# A nanobody against a bacterial TetR-type protein

A lysine on one of the target's helices stood out at this site, with the nanobody's CDR3 loop folded around it. The target was a bacterial HTH tetR-type domain-containing protein. All structures and outcomes here were computed, so every effect on binding is a prediction and not a measurement.

Target sequence: METIAAAAGRGRRTVYMYFRNKAQIYDAVVEKEIRQITGPLSLLARSDEEPGTVLQRYGEKRMQLLGDLVMRNPLLIKDFSQGHSRIEKLRDKLQKAEMQILIPLFRRYLTETEVSEKISPEDCAWLYMGMLRGNDRLFTKTDGLSEAIRLSSISSWLLLRAISGS

Starting nanobody: EVQLQASGGGFVQPGGSLRLSCAASGATLGNRVAGWFRQAPGKEREFVSAIGPGSGGDHYYADSVKGRFTISRDNSKNTVYLQMNSLRAEDTATYYCAWLNLFSEDDEDDYWGQGTQVTVSS

Co-folded model of the target and the binder:
Amino acid sequence: METIAAAAGRGRRTVYMYFRNKAQIYDAVVEKEIRQITGPLSLLARSDEEPGTVLQRYGEKRMQLLGDLVMRNPLLIKDFSQGHSRIEKLRDKLQKAEMQILIPLFRRYLTETEVSEKISPEDCAWLYMGMLRGNDRLFTKTDGLSEAIRLSSISSWLLLRAISGS
Amino acid sequence: EVQLQASGGGFVQPGGSLRLSCAASGATLGNRVAGWFRQAPGKEREFVSAIGPGSGGDHYYADSVKGRFTISRDNSKNTVYLQMNSLRAEDTATYYCAWLNLFSEDDEDDYWGQGTQVTVSS
């Protein structure tokens, strides 16, 4: 009697209320964490340096900023390896924001290197994001941040060589 | 096993101040976001404030309390605080603390306190 009524009525409403309240905090935290990554990356992308140099630094800076995000959110590492949907939602929101930064940067790069006929800035940005996101799982390993930075630098170098034909 | 005890509520006149505390026992929760929610009679529970994990966590506030309320935490005491200044009648509510794993969809990773009443009246 009391178990059924309490579990069915109060339990269902309590679970719904907790979920909605948690989502409010989640949205606020995610927006702020994304800005803490995209702010510095936007500033880097707007520099007057050669676009290739900027793209090289972008990968390294991104991994440093992601390392900071993990340090601010210690439970992220535990849940990241399990592929939880909230972590994937965060990664997707971040990717959308980074694409807005990377597309103009690759447009400059392709224009300044005169390699634009067969490759769009959008394709370059998408492929680069794929390489960088592939390195994100290194945060679950010992010394994984240093490896993520190193491999992200290599990812930049490989993509830029492929584009230029060098 | 994990228990949250919210305290510090009470009766106060408009313009007054109160400091809420929420102490956790049975586990160390410093790696979680800690927050405060409130529920007035006949209304839905609403977000008030949150503070990120660790000693340097970011602070978050609902627009209605920004500038008047200050959240803090003391991880050595496993406790989150809410300093409420310039209180208004509309701040009257039961205040609930919570310690949350924002990146898990498992409700069992989250802990909620029993609440403490704040009443602001002339």

Numbering runs sequentially along each chain, without an antibody scheme. The lysine was the target's K22. Beside it lay a nonpolar patch formed by I25, Y26 and V29, and then P74, L75 and L76. Each step mutated the incumbent, the best design up to that point.

## Step 1: N31L and P53L

The binder's N31, in CDR1, rested against the target's P74 and L75, and P53, in CDR2, also touched P74. With leucine at both positions, the design ranked far lower and could not be placed reliably on the target. The surface was nonpolar, but leucine may have fitted poorly, or CDR2 may have needed proline's rigidity.

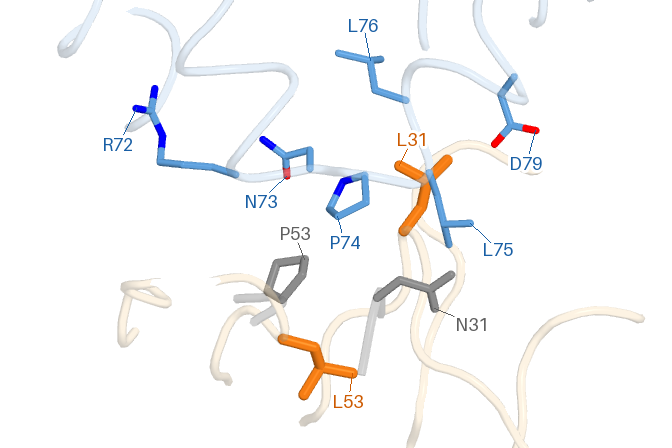
N31L and P53L near the target's P74 and L75, overlaid on the earlier pose, with old side chains gray, new ones orange and target residues blue. Dashes in these pictures mark polar contacts in a single prediction; the text follows the consensus of the predictions, so the two can differ.

## Step 2: N31L, L102D, F103N and E105S

N31L was paired with changes in CDR3, where L102 lay on the target's I25, Y26 and V29, and F103 on Y26, N73, L76 and I87. The binder's E105 hydrogen-bonded to S85 and leaned on R86. The modelled interface deteriorated severely, leaving no dependable pose. Polar groups at 102 and 103 probably made poor partners for the hydrophobic surface.

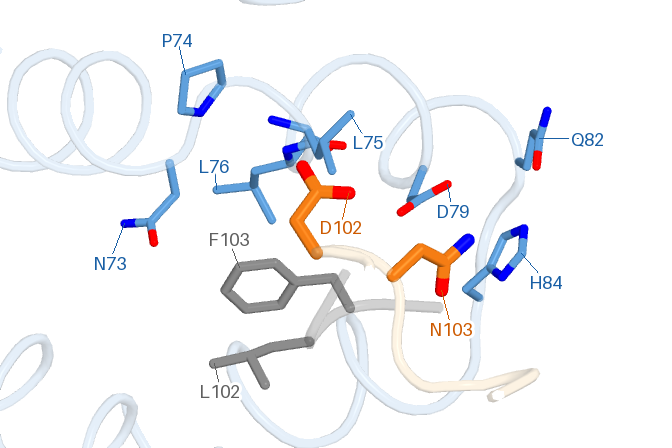
L102D and F103N overlaid on the earlier pose, near the target's N73, L75 and L76.

## Step 3: D58K, N101D, S104Y and D110K

In CDR2, D58 formed a salt bridge with the target's K32 and a hydrogen bond with Q36, close to the like-charged E33. In CDR3, N101 and S104 made backbone hydrogen bonds to K22, and D110 paired with its charge. N101 also touched L75 and hydrogen-bonded to D79.

This variant ranked far below the incumbent, and its placement was uncertain. Repulsion was a plausible cause, since lysines would have faced the target's lysines and an aspartate its D79.

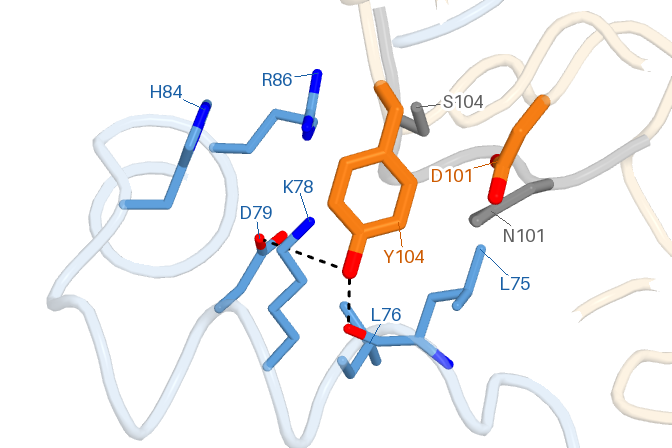
S104Y and N101D near the target's L75, D79 and R86.

## Step 4: G54R and D107P

G54, in CDR2, had no lasting contact, and D107, in CDR3, only grazed the target's V15. The modelled interface improved, and this design became the incumbent.

R54 lay against the target's P74 and hydrogen-bonded to the backbone of M71. P107 made no stable contact, but the binder's F103 and E105 gained backbone hydrogen bonds to H84. Arginine's reach could have helped, as could a stiffer CDR3; the step did not separate them.

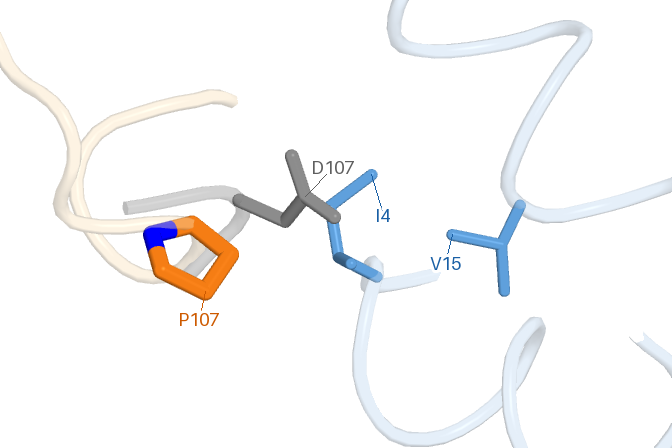
D107P with the target's I4 and V15.

## Step 5: P53F, N101A, D109N and D110S

The binder's P53 touched P74, N101 contacted K22, L75 and D79, D109 sat near the like-charged D79, and D110 paired with K22. Replacing them gave a much lower rank and no trustworthy complex. Any relief from neutralizing D109 was perhaps outweighed by losing the salt bridge and N101's amide, or by crowding at 53.

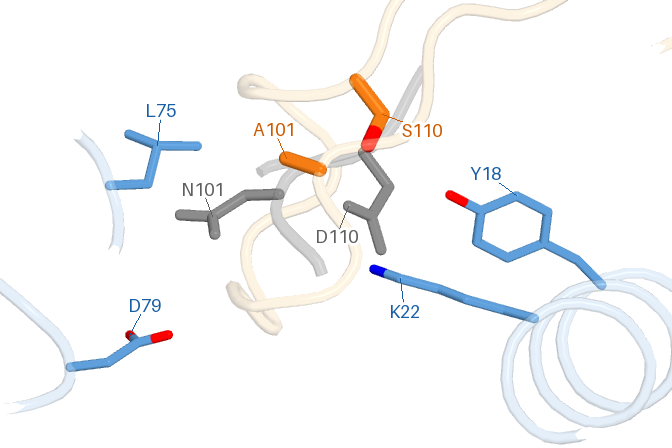
N101A and D110S near the target's K22, L75 and D79.

## Step 6: R32Y and E108D

R32, in CDR1, lay against the target's L75, while E108, in CDR3, had no regular partner. The rank was essentially unchanged, and the incumbent stayed. Y32 kept the L75 contact and D108 remained free, although the backbone hydrogen bonds to H84 disappeared. Neither position seemed to depend much on its original side chain.

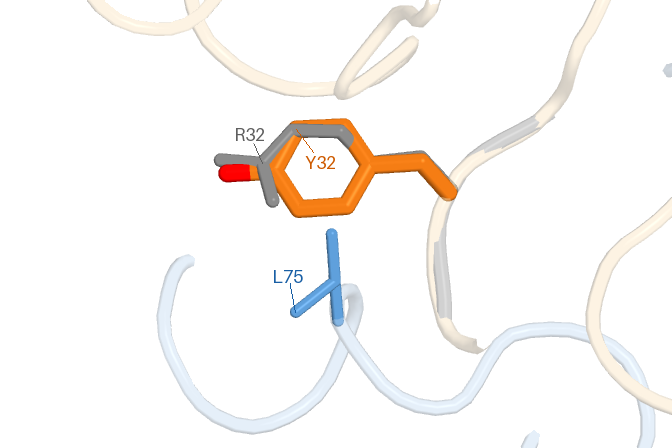
R32Y beside the target's L75.

## Step 7: N101Y, F103L, S104H and D109G

The binder's N101 and S104 held the target's K22, F103 sat among Y26, N73, L76, I87 and L90, and D109 was near D79. After these mutations the modelled interface deteriorated sharply, with no credible pose. Rings at 101 and 104 may have crowded the loop, and leucine may have underfilled the phenylalanine's site.

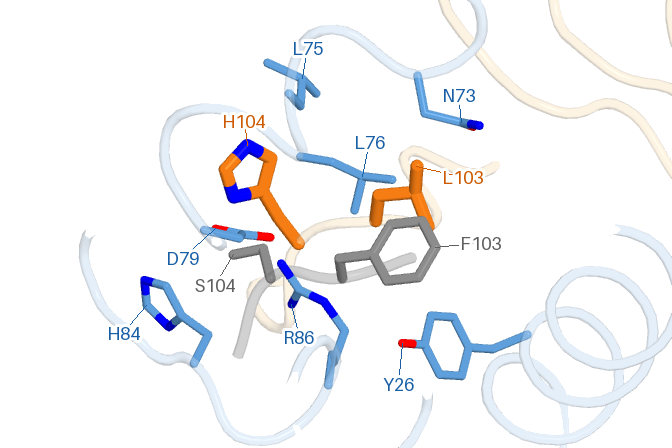
F103L and S104H near the target's Y26, L76, H84 and R86.

## Step 8: V33I and L102Y

V33, in CDR1, just brushed the target's I25, and L102 covered I25, Y26 and V29. Enlarging both left the design ranked far lower, without a well-defined placement. A bulky ring and its hydroxyl may have suited this patch poorly, though the extra methyl group at 33 could also have contributed.

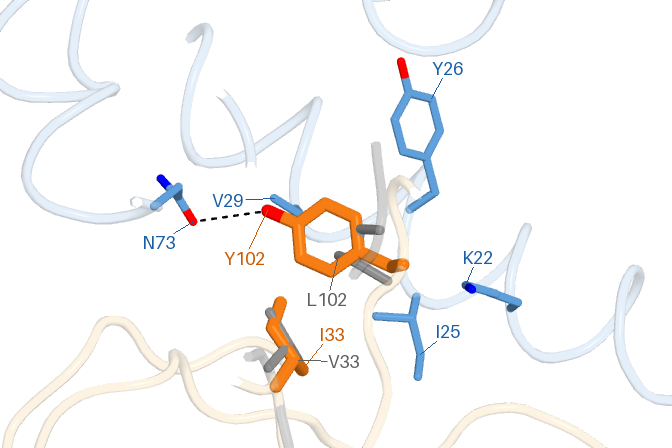
L102Y and V33I near the target's I25, Y26 and V29.

## Step 9: D58E, L102F, F103M and S104A

The binder's D58 paired with K32, L102 and F103 flanked Y26, and S104 hydrogen-bonded to K22. The result ranked well below the incumbent, a large drop.

The nanobody shifted on the target. E58 bridged to K32 and R72, F102 moved onto K22, I25 and L75, and M103 lay against K78. A104 had no lasting contact, and N31 left P74 and L75. The extra salt bridge apparently could not compensate for leaving the hydrophobic site around Y26.

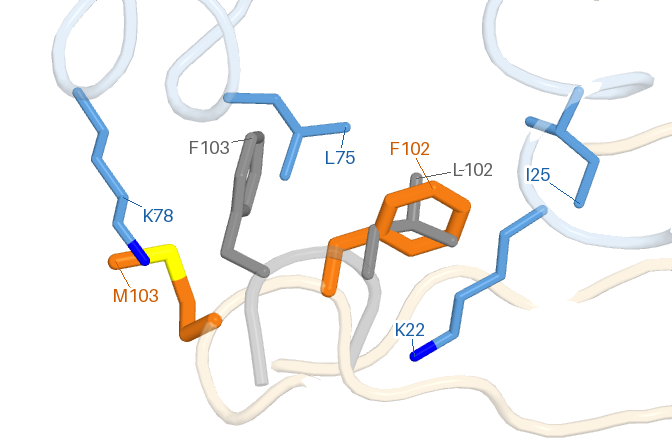
F103M and L102F with the target's K22, I25, L75 and K78, the old binder overlaid on the new pose.

## Step 10: R54F and P107D

R54 touched the target's P74 and the backbone of M71, whereas P107 had no stable partner. The modelled interface deteriorated greatly, and no reliable pose emerged. D107 had been compatible with the starting pose, which cast suspicion on the phenylalanine, a rigid side chain unable to donate arginine's hydrogen bond.

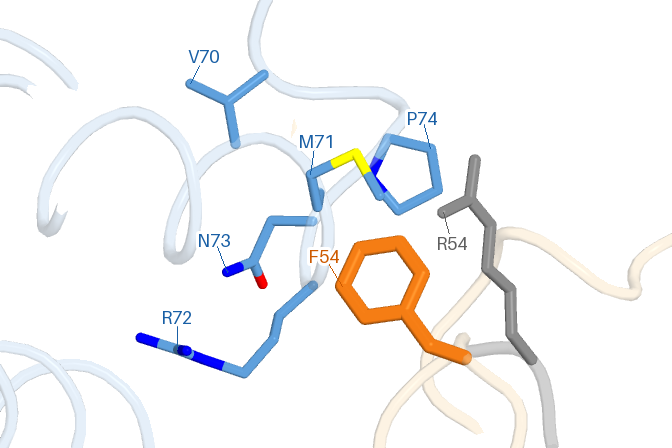
R54F overlaid on the earlier pose, near the target's M71 and P74.

## Step 11: D58P, D109I, D110N and Y111G

The binder's D58 and D110 paired with the target's K32 and K22, D109 was near D79, and Y111 made no consistent contact. This combination ranked far lower and could not be docked with confidence. It removed the charges behind both salt bridges, and proline and glycine may also have disturbed the loops.

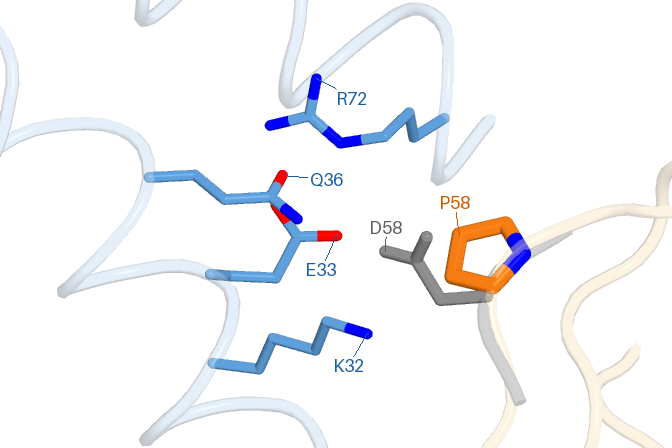
D58P overlaid on the earlier pose, near the target's K32, E33 and Q36.

## Step 12: L102N and D110L

L102 lay on the target's I25, Y26 and V29, and D110 countered the charge of K22. A steep deterioration of the modelled interface followed, with the pose unresolved. The chemistry looked mismatched at both places: an amide faced a nonpolar patch, and a hydrocarbon faced a charge.

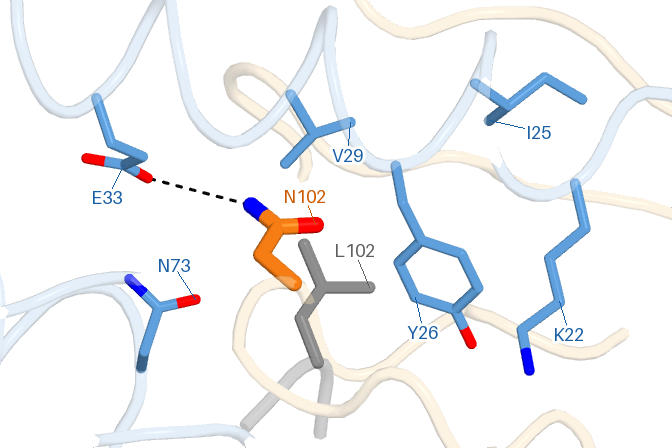
L102N near the target's I25, Y26 and V29.

## Step 13: N101H and D110K

Both N101 and D110 engaged the target's K22, with N101 also reaching L75 and D79. The variant ranked much lower and had no convincing placement. K110 would be expected to repel K22, although histidine's bulk at 101 could have mattered too.

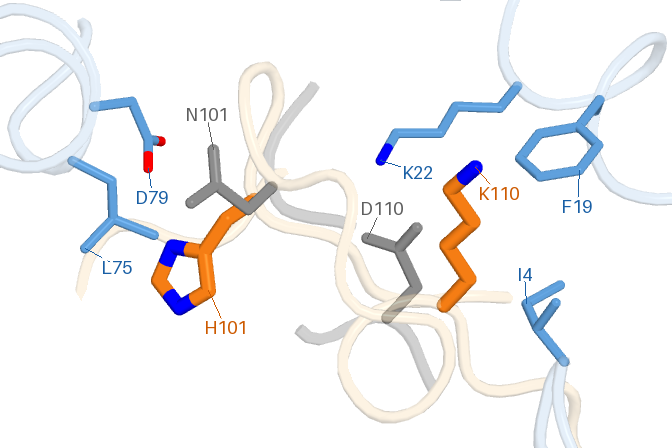
N101H and D110K overlaid on the earlier pose, near the target's K22, L75 and D79.

## Step 14: L100S and N101K

The binder's L100 lightly touched K22 and I25, while N101 sat between K22, L75 and D79. Here the modelled interface deteriorated badly, and no firm pose remained. Lysine might have paired with D79 but would also have approached K22, and serine may have given the loop less support than leucine.

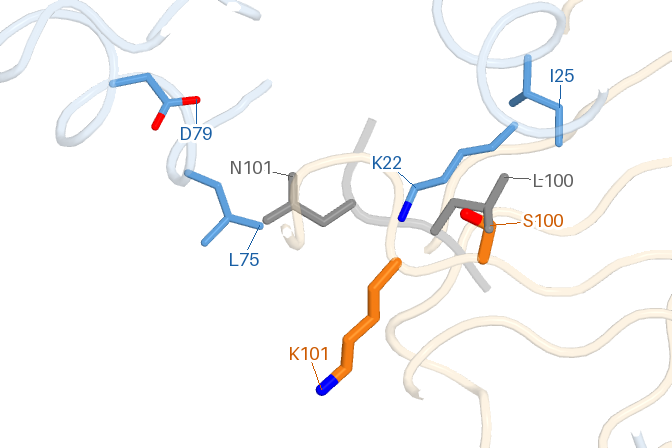
N101K and L100S near the target's K22, I25 and D79.

## Step 15: N31D, D58S, N101E and L102F

The binder's N31 touched P74 and L75, D58 paired with K32, N101 contacted K22, L75 and D79, and L102 covered the I25 patch. The new design ranked far lower.

F102 still lay on I25, Y26 and V29, so a ring could occupy that site. However, D31 only grazed L75, S58 traded the salt bridge for a hydrogen bond to E33, and E101 kept only its backbone bond to K22. The binder's P53 also left P74. These scattered losses probably added up.

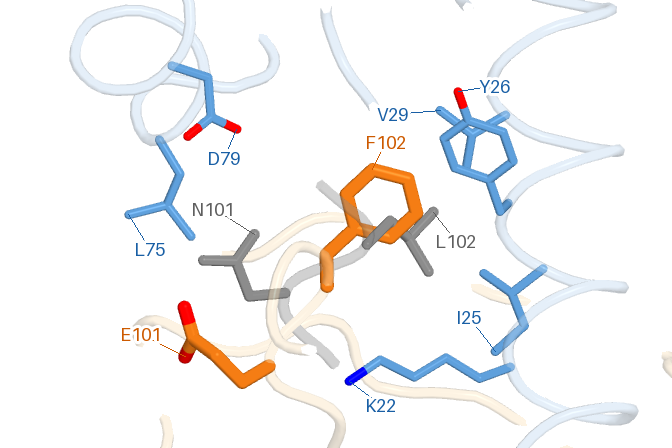
L102F and N101E with the target's K22, I25, Y26, V29, L75 and D79.

## Step 16: R32K, E105D, P107D and D109L

The binder's R32 rested on L75, E105 contacted H84 and S85, P107 was free, and D109 sat near the like-charged D79. This design ranked higher and replaced the incumbent.

D105 kept those contacts and added a salt bridge to the target's R86 and a hydrogen bond to its backbone. K32, D107 and L109 on the binder made no lasting contacts. The framework's W112 settled against K22, while hydrogen bonds from N101 to D79 and from F103 to H84 were lost. A better-placed carboxylate and reduced repulsion near D79 were both plausible reasons, though neither was tested alone.

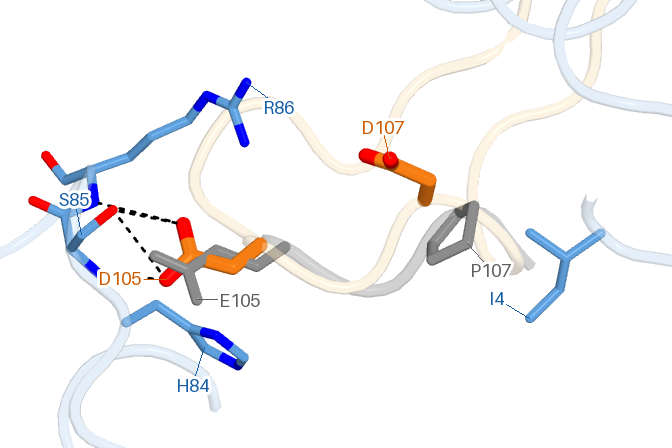
E105D and P107D with the target's I4, H84, S85 and R86.

## Step 17: N101D and D105E

The binder's N101 contacted K22 and L75, and D105 held H84, S85 and R86. The modelled interface deteriorated heavily, and the pose became uncertain. Glutamate at 105 had supported a pose before, so a negative charge at 101, near the target's D79, was the likelier culprit.

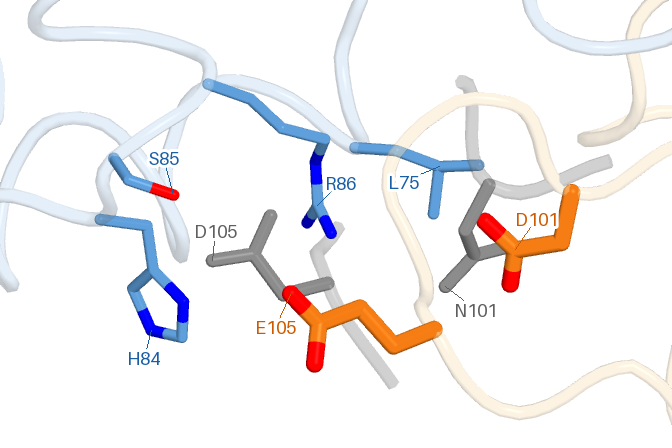
D105E and N101D near the target's L75, H84, S85 and R86.

## The design with R32K, G54R, E105D and D109L

The best design came from step 16. It ranked far above the start and had a confidently predicted interface. Position 107 had returned to its original aspartate.

Final nanobody: EVQLQASGGGFVQPGGSLRLSCAASGATLGNKVAGWFRQAPGKEREFVSAIGPRSGGDHYYADSVKGRFTISRDNSKNTVYLQMNSLRAEDTATYYCAWLNLFSDDDELDYWGQGTQVTVSS

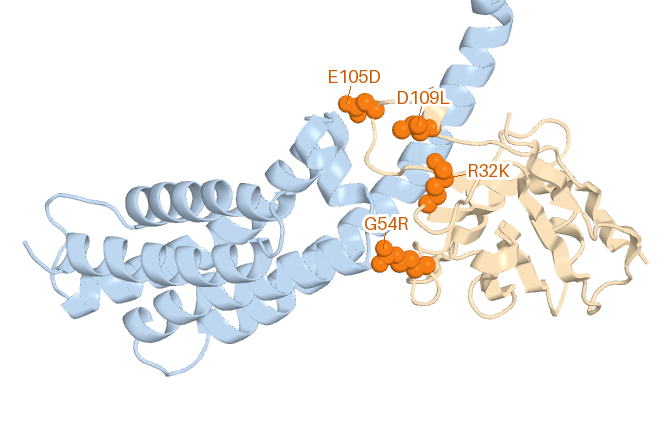
The final complex, with the target pale blue, the binder pale orange and side chains that differ from the start as orange spheres.

The predictions favored a CDR3 with hydrophobic L102 on the target's I25, Y26 and V29, and aromatic F103 among Y26, L76, I87 and L90. Around the target's K22 they favored compact, neutral N101 and S104 and acidic D110. Every variant that altered any of these positions ranked far lower, though always alongside other mutations.

At the edges, the preferred design had a short acid at 105 facing the target's R86, an acid at 58 near K32, and N31, P53 and R54 against P74. Framework residues F37, E44, R45, F47 and W112, never mutated, covered the target's helix from M17 to I25. Positions 32, 107, 108 and 109 appeared more tolerant.

For predicted binding, the features to avoid were polar side chains at 102 and 103, positive charge facing the target's lysines, bulk or charge at 101, and probably acids close to its D79.